# Designing a minibinder against LptC

The target is the LPS export ABC transporter periplasmic protein LptC, from Myxococcota.

Target sequence: MGLGFELSEAFSGSYYLLDEPLRDHAIRLSLHVSVDGLRRFVIERKAQAEGLVFVEGIAERDPAGVRVNGTVTMKLFDEKRIPYDLSFEGDDGRAWRLRGQRDFFMHDAVDSLTILPASLYDDRGVESGRAILRFDPKTELAATVRSFRPRLKAFRLSGA

Starting minibinder: MKKFKNKEWKDLSKEDKKELNKYFQKFFEKRAGHAPKKFPPYSEEQLETLYKAIVRYYKEEEKK

A model of the two together, with the target as the first chain:
Amino acid sequence: MGLGFELSEAFSGSYYLLDEPLRDHAIRLSLHVSVDGLRRFVIERKAQAEGLVFVEGIAERDPAGVRVNGTVTMKLFDEKRIPYDLSFEGDDGRAWRLRGQRDFFMHDAVDSLTILPASLYDDRGVESGRAILRFDPKTELAATVRSFRPRLKAFRLSGA
Amino acid sequence: MKKFKNKEWKDLSKEDKKELNKYFQKFFEKRAGHAPKKFPPYSEEQLETLYKAIVRYYKEEEKK
């Protein structure tokens, strides 16, 4: 039986390239996060993520964003962090990764939940930029909470 | 940052590089409106890239 959950998140912000650090560029990220099995999730803490990312100058062929996928690791209570590890294709066909984490500290809980610092890695694994992505709590928190749903469909037991 | 204005990358001590690493992290995180401490330190290669880009920019601006 595959009991799990799903939710949606949206972030927007800016990034800079390490070799052009005084210029800001836009970045936007929307994700659907899902877990199909709580048993494995309790052990691995990993959720699947897929959605859209817009990265000005790198992946801007579609204003709504290009396909992005990867994982979100929910280590909130044991390590007080939520790592993100995401992949997308740039406009020139090169692979890119966006890796970051939200750190959850008791005295900084609101800041920890609203900010996703992340690094951009090129297709050679070189950190080429750094981004700050923000989650607007007034509009996006309610939408994220409302999007949270248990997944009771038996994906593995009845027809996977 | 003024004490590094006339130093080349090759002339920076290990302690200079640690100081610059902290300075650059604070500068960019403040510019983005984010509290410090969310990113790991820059690697030496990354710090060299940043130093050359930023110090070079200020040197060129002073030349007018």
């Amino acid at each position: 039986m595959g009991l799990g959950f799903e939710l949606s998140e949206a972030f927007s912000g800016s990034y800079y390239l390490l070799d052009e650090p005084l210029r800001d560029h836009a970045i936007r990220l929307s994700l659907h996060v899902s877990v199909d099995g709580l048993r494995r999730f309790v052990i691995e803490r990993k959720a699947q993520a897929e959605g859209l990312v817009f990265v000005e100058g790198i992946a801007e062929r579609d204003p709504a964003g290009v396909r992005v996928n990867g994982t979100v690791t929910m280590k909130l209570f044991d390590e007080k962090r939520i790592p993100y590890d995401l992949s997308f294709e740039g406009d020139d066909g090169r692979a890119w990764r966006l890796r970051g984490q939200r750190d959850f500290f008791m005295h900084d809980a609101v800041d920890s939940l609203t900010i996703l610092p992340a690094s951009l890695y090129d297709d050679r694994g070189v950190e080429s930029g750094r981004a700050i992505l923000r989650f607007d709590p007034k509009t996006e928190l309610a939408a994220t909470v409302r999007s949270f749903r248990p997944r009771l469909k038996a994906f593995r037991l009845s027809g996977a | 940052m003024k004490k590094f204005k006339n130093k080349e990358w090759k002339d920076l001590s290990k302690e200079d590089k640690k100081e610059l690493n902290k300075y650059f992290q604070k500068f960019f995180e403040k510019r983005a409106g984010h509290a410090p401490k969310k990113f790991p330190p820059y690697s030496e290669e990354q710090l060299e890239t940043l130093y050359k880009a930023i110090v070079r920019y200020y040197k060129e601006e002073e030349k007018k």

All structures and binding outcomes here come from computational prediction, and none has been measured.

## 1. Thr49Val

Thr49, in the binder's second helix, rests against the target's Asp19. What happens if valine, similar in size but lacking the hydroxyl, takes its place?

Predicted affinity decreases relative to the starting design, which remains the reference, the best design so far. The variant has no reliable pose from which to read contacts. Possibly a polar group is a better neighbor for the aspartate.

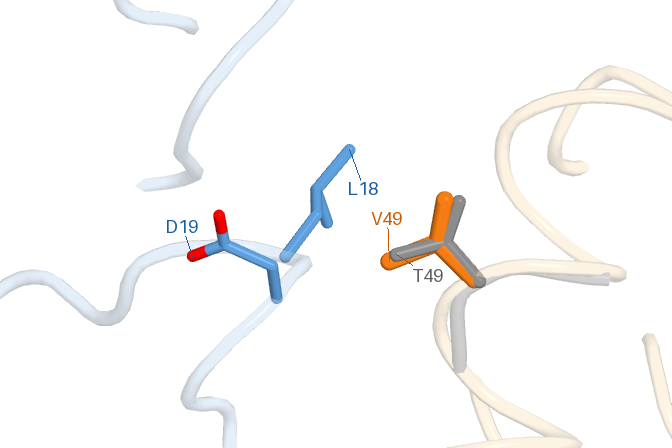
Thr49Val is overlaid on the earlier pose near target Leu18 and Asp19, with the old side chain gray, the new one orange and target residues blue. Dashes in these pictures mark polar contacts in a single prediction; the text goes by what most predictions agree on, which may be fewer bonds.

## 2. Gln46Arg

Gln46, in the same helix, touches target Leu18 and hydrogen-bonds to target Glu127. How does a positively charged arginine fare beside that acid?

This variant is a far poorer predicted binder and is dropped. It cannot be placed on the target with confidence, so the cause is unclear. A plausible charge pair is not enough in this setting.

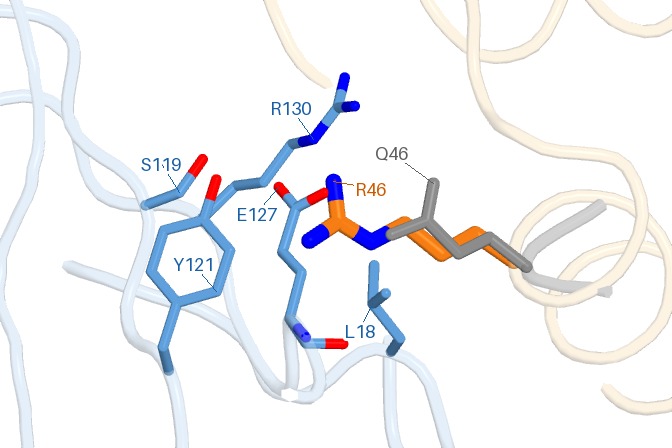
Gln46Arg is overlaid on the earlier pose near target Leu18, Glu127 and Arg130.

## 3. Arg31Tyr

From the binder's first helix, Arg31 makes a salt bridge with target Asp24, hydrogen-bonds to the backbone of Pro21 and leans on Leu22. What does tyrosine do here?

The variant ranks lower, and Arg31 stays. The pose is uncertain, but a neutral tyrosine cannot form the salt bridge, which may account for the loss.

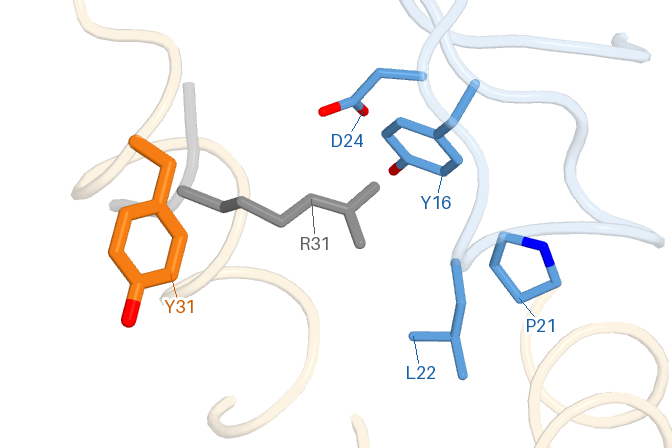
Arg31Tyr is overlaid on the earlier pose near target Pro21, Leu22 and Asp24.

## 4. Lys38Tyr

Lys38 lies in the loop between the binder's helices and touches only target Pro117. How does an aromatic ring compare with this flexible chain?

The variant is expected to be a stronger binder and becomes the reference. Tyr38 keeps the Pro117 contact, extends over target Gly100 and Gln101, and hydrogen-bonds to the backbone of Arg99. The ring probably suits the flat surface of these strands, while the hydroxyl finds a polar partner. Elsewhere, binder Thr49 gains contact with target Leu18, and binder Ala53 with target Asp19.

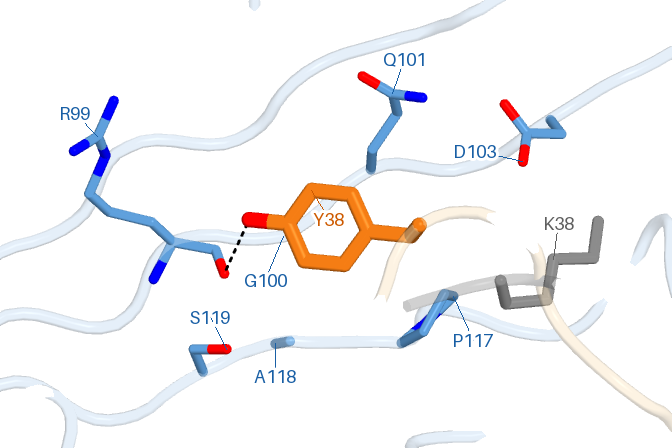
Lys38Tyr is shown with target Arg99, Gly100, Gln101 and Pro117.

## 5. Phe28Trp

Phe28, in the binder's first helix, sits against target Tyr16 and Pro21. What follows from enlarging its ring to tryptophan?

Predicted affinity falls, so phenylalanine is retained. Trp28 still meets Tyr16 but trades Pro21 for target Arg130, and binder Ile54 picks up target Leu22. The larger ring seems to settle differently, and the new contacts apparently do not make up for leaving the proline.

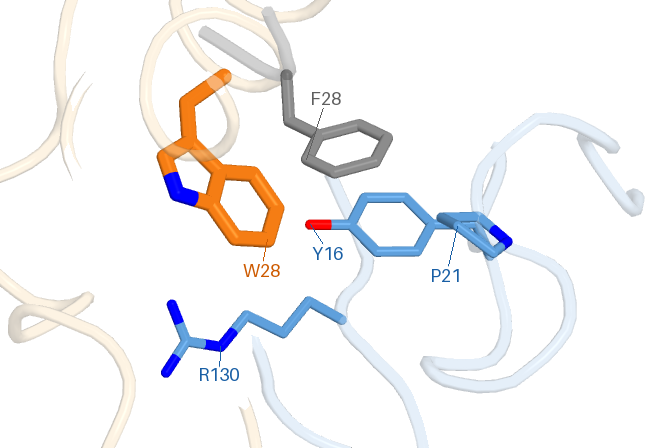
Phe28Trp is shown with target Tyr16, Pro21 and Arg130.

## 6. Phe39Thr

The binder's loop residue Phe39 lies across target Pro117, Ala118, Arg130 and Ile132. What is the effect of a small, polar threonine?

The variant ranks far lower and is set aside. Thr39 only grazes Arg130, and the neighboring binder Tyr38 loses its contact with Pro117. The phenyl ring likely both covers this largely nonpolar patch and helps to seat the loop.

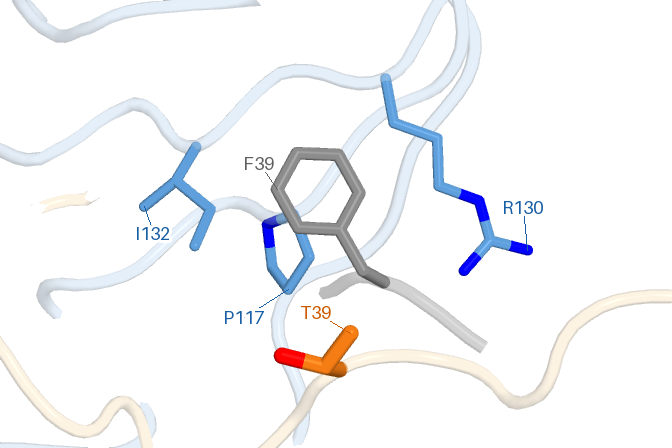
Phe39Thr is shown with target Pro117, Arg130 and Ile132, with the old binder overlaid on the new pose.

## 7. Thr49Trp

In the reference, binder Thr49 touches target Leu18 and Asp19. What if it becomes tryptophan?

A much weaker binder is predicted, and threonine stays. Trp49 touches the same two residues, so the contacts do not explain the drop. Like valine, it puts a more hydrophobic group beside Asp19, which suggests that a small polar residue suits this spot.

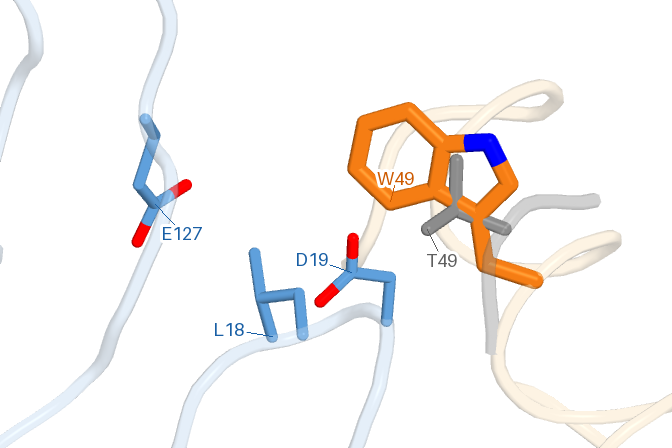
Thr49Trp is shown with target Leu18, Asp19 and Glu127.

## 8. Phe39Ile + Pro40Ala + Leu50Glu

Binder Phe39 covers the target patch around Pro117 and Ile132, and the backbone of binder Pro40 hydrogen-bonds to target Arg130. In the second helix, Leu50 nestles against target Leu18 and Pro21. How do isoleucine, alanine and glutamate at these positions perform together?

Predicted affinity decreases sharply, and none is kept. No dependable pose emerges. Losing the ring at 39 and placing a charge against nonpolar residues at 50 are both plausible causes, but the three mutations cannot be separated.

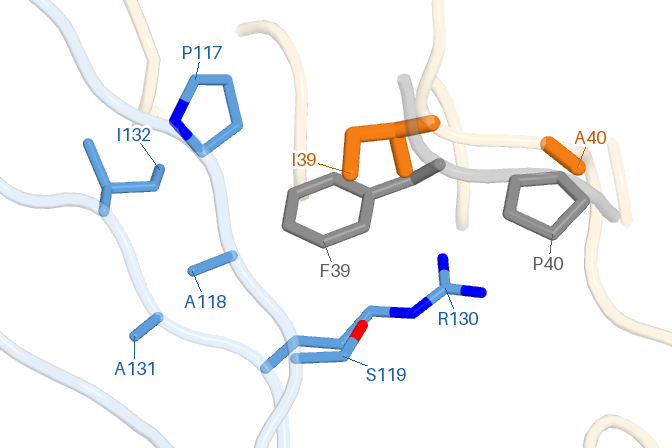
Phe39Ile + Pro40Ala is shown with target Pro117, Ala118, Arg130 and Ile132.

## 9. Ala32Leu

Ala32, in the binder's first helix, touches target Ile132 and hydrogen-bonds through its backbone to Arg134. Does a longer hydrophobic side chain matter?

Predicted affinity is about the same, so the reference stands. Leu32 reaches target Ser14, Tyr15, Tyr16 and Ala131 as well as Ile132, but the Arg134 bond disappears. Binder Arg31 also shifts its hydrogen bond from the backbone of target Pro21 to that of Leu22. Gains and losses may simply cancel.

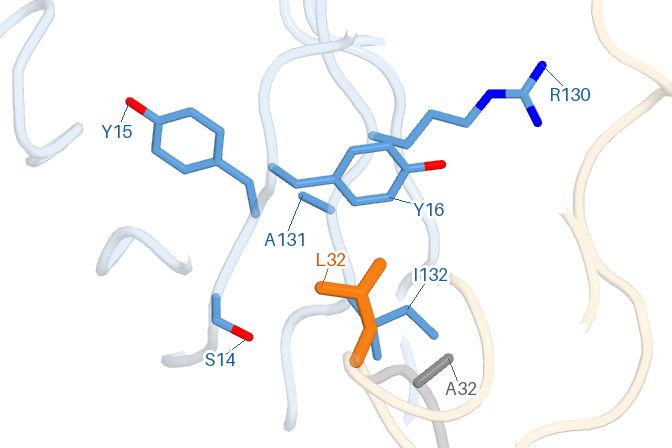
Ala32Leu is shown with target Ser14, Tyr15, Tyr16, Ala131 and Ile132, with the old binder overlaid on the new pose.

## 10. Lys5Glu + Phe27Trp + Tyr38Lys

The binder's loop residue Lys5 has no lasting target contact, its first-helix Phe27 rests on target Leu22, and its Tyr38 spans target Arg99 to Gln101 and Pro117. What comes of reversing the charge at 5, enlarging the ring at 27 and restoring lysine at 38?

The variant is a much poorer predicted binder and is discarded. Its placement on the target is unresolved. Giving up tyrosine probably contributes, given variant 4, but the roles of the other two mutations are unknown.

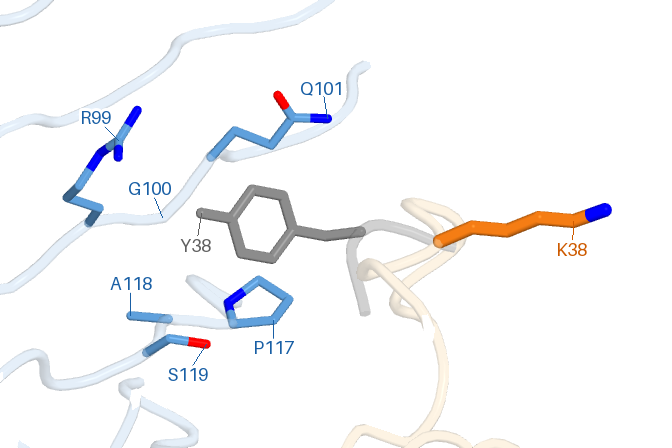
Tyr38Lys is shown with target Arg99, Gly100, Gln101 and Pro117.

## 11. Phe39Met + Pro40Lys + Tyr42Phe

All three binder loop residues meet target Arg130. Phe39 also covers target Pro117, Ala118 and Ile132, Pro40 binds through its backbone, and Tyr42 adds a hydrogen bond to target Tyr16. Where do methionine, lysine and phenylalanine leave the design?

It ranks lower, and the reference is unchanged. Met39 holds Pro117 and Arg130 but loses Ala118 and Ile132. Lys40 preserves the backbone bond, while Phe42 stays on Arg130 without bonding to Tyr16. Reduced coverage at 39 would fit variant 6, although this combination does not isolate it.

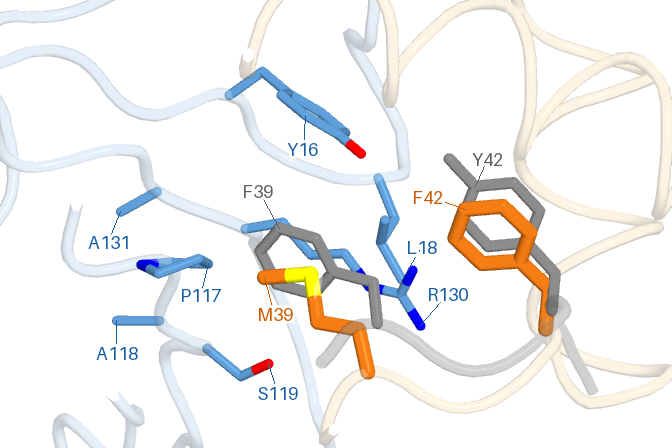
Phe39Met + Tyr42Phe is shown with target Tyr16, Pro117, Ala118 and Arg130.

## 12. Gln46Asp

Binder Gln46 contacts target Leu18 and hydrogen-bonds to Glu127. How does a short acidic side chain behave there?

The variant is expected to be a far weaker binder, and it is not carried forward. Without a trustworthy pose we can only infer why: aspartate cannot donate the hydrogen bond and may repel Glu127.

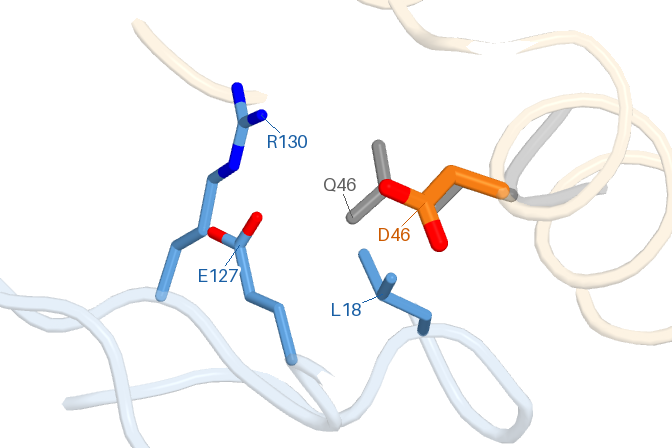
Gln46Asp is overlaid on the earlier pose near target Leu18, Glu127 and Arg130.

## 13. Phe39Asp

Binder Phe39 lies against target Arg130 as well as Pro117, Ala118 and Ile132. What happens with aspartate, opposite in charge to that arginine?

Predicted affinity drops steeply, so Phe39 remains. The prediction settles on no clear pose. Any attraction to Arg130 is probably outweighed by losing the ring and bringing a charge onto a nonpolar surface.

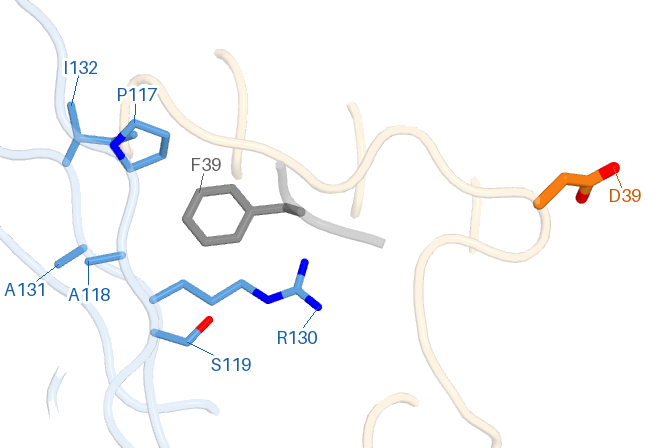
Phe39Asp is overlaid on the earlier pose near target Pro117, Ala118, Arg130 and Ile132.

## 14. Ile54Thr

Ile54, in the binder's second helix, presses against target Pro21. How does the smaller, more polar threonine compare?

It gives a poorer predicted binder, and isoleucine is kept. Thr54 hardly reaches Pro21. As variant 5 also suggests, close nonpolar contact with this proline appears to matter.

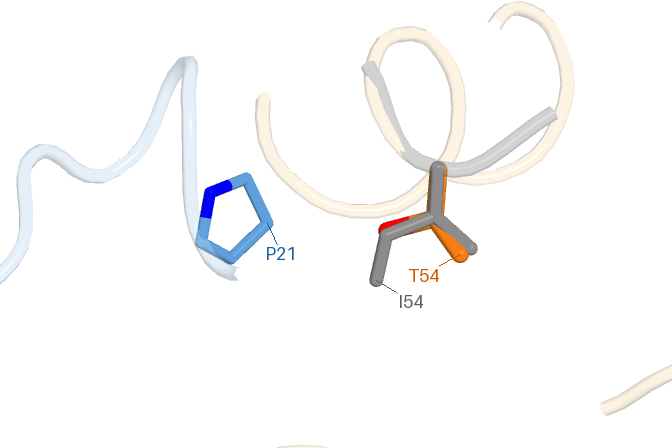
Ile54Thr is shown with target Pro21.

## 15. Tyr42Phe

The binder's Tyr42 lies on target Arg130 and hydrogen-bonds to target Tyr16. What does removing its hydroxyl do, with nothing else changed?

Predicted affinity increases, and this variant becomes the reference. Phe42 keeps the Arg130 contact and loses the hydrogen bond, while binder His34 now touches and hydrogen-bonds to target Asp111. Perhaps the hydroxyl's bond did not repay the cost of shedding water, or the loop sits better without it. The result also shows that Tyr42Phe alone does not explain the decline in variant 11.

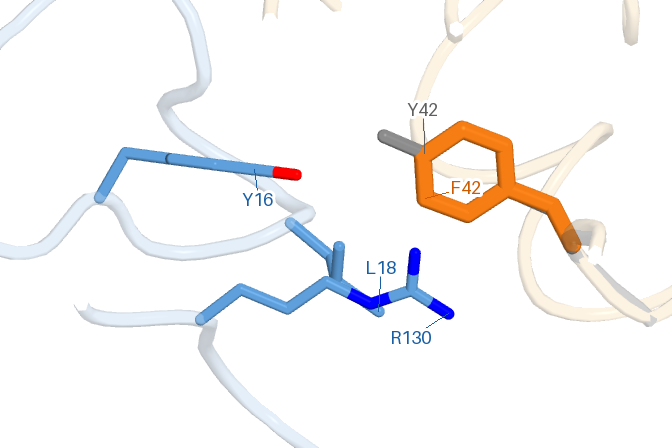
Tyr42Phe is shown with target Tyr16, Leu18 and Arg130.

## 16. Pro40Lys + Gln46Arg + Leu50Val

Binder Pro40 makes its backbone bond to target Arg130, binder Gln46 engages target Leu18 and Glu127, and binder Leu50 touches target Leu18 and Pro21. What is the joint effect of lysine, arginine and valine?

The variant ranks higher, and all three mutations enter the reference. Lys40 keeps the backbone bond, and Val50 keeps both nonpolar partners. Arg46 lies along target Leu18, Val126 and Glu127, hydrogen-bonding to the backbone of Glu127. Binder Phe42 gains target Leu18, and binder Arg31 now touches target Leu22 and bonds to its backbone instead of Pro21's.

Gln46Arg alone ranked far lower in the starting design, so its effect seems to depend on its surroundings. A smaller residue at 50 or a freer loop may let it settle, but no single mutation can be credited.

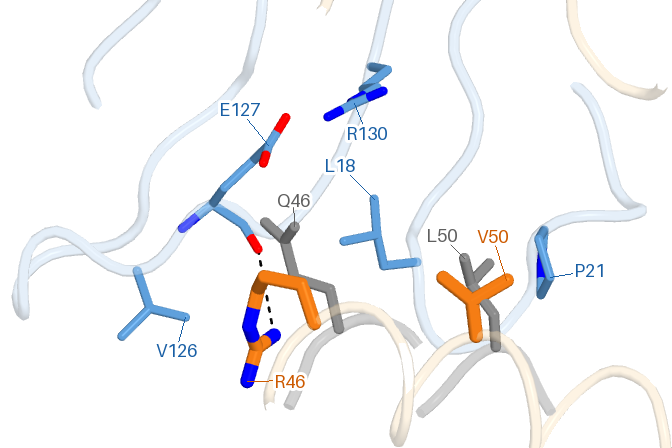
Gln46Arg + Leu50Val is shown with target Leu18, Pro21, Val126 and Glu127.

## What LptC asks of a binder

The best design is variant 16, carrying Lys38Tyr + Pro40Lys + Tyr42Phe + Gln46Arg + Leu50Val. It ranks far above the start, and its interface is predicted with confidence.

Final sequence: MKKFKNKEWKDLSKEDKKELNKYFQKFFEKRAGHAPKYFKPFSEERLETVYKAIVRYYKEEEKK

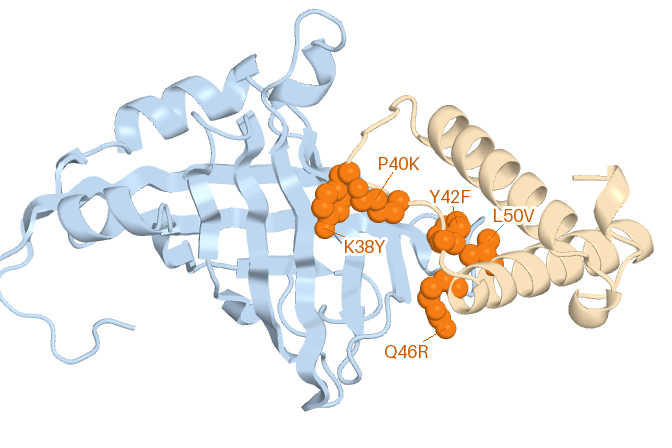
The final complex shows the target in pale blue, the binder in pale orange and the side chains that differ from the start as orange spheres.

In the binder's loop, the predictions favor aromatic rings: tyrosine at 38 against target Arg99 to Gln101, phenylalanine at 39 across target Pro117, Ala118, Arg130 and Ile132, and phenylalanine at 42 on target Arg130 and Leu18. Position 40 bonds through its backbone, with either proline or lysine.

On the helices, they favor nonpolar cover for target Leu18, Pro21 and Leu22, supplied by binder Phe27, Phe28, Val50, Ile54 and Tyr57. The target's acids are met by arginine at 31 for Asp24, a small polar threonine at 49 for Asp19, and a long hydrogen-bond donor at 46 for Glu127. Arginine at 46 is favored only alongside the other final mutations.

The predictions argue against giving up the ring at 39, an acid at 46, tyrosine at 31, threonine at 54, valine at 49, and the bulk of tryptophan at 28 or 49.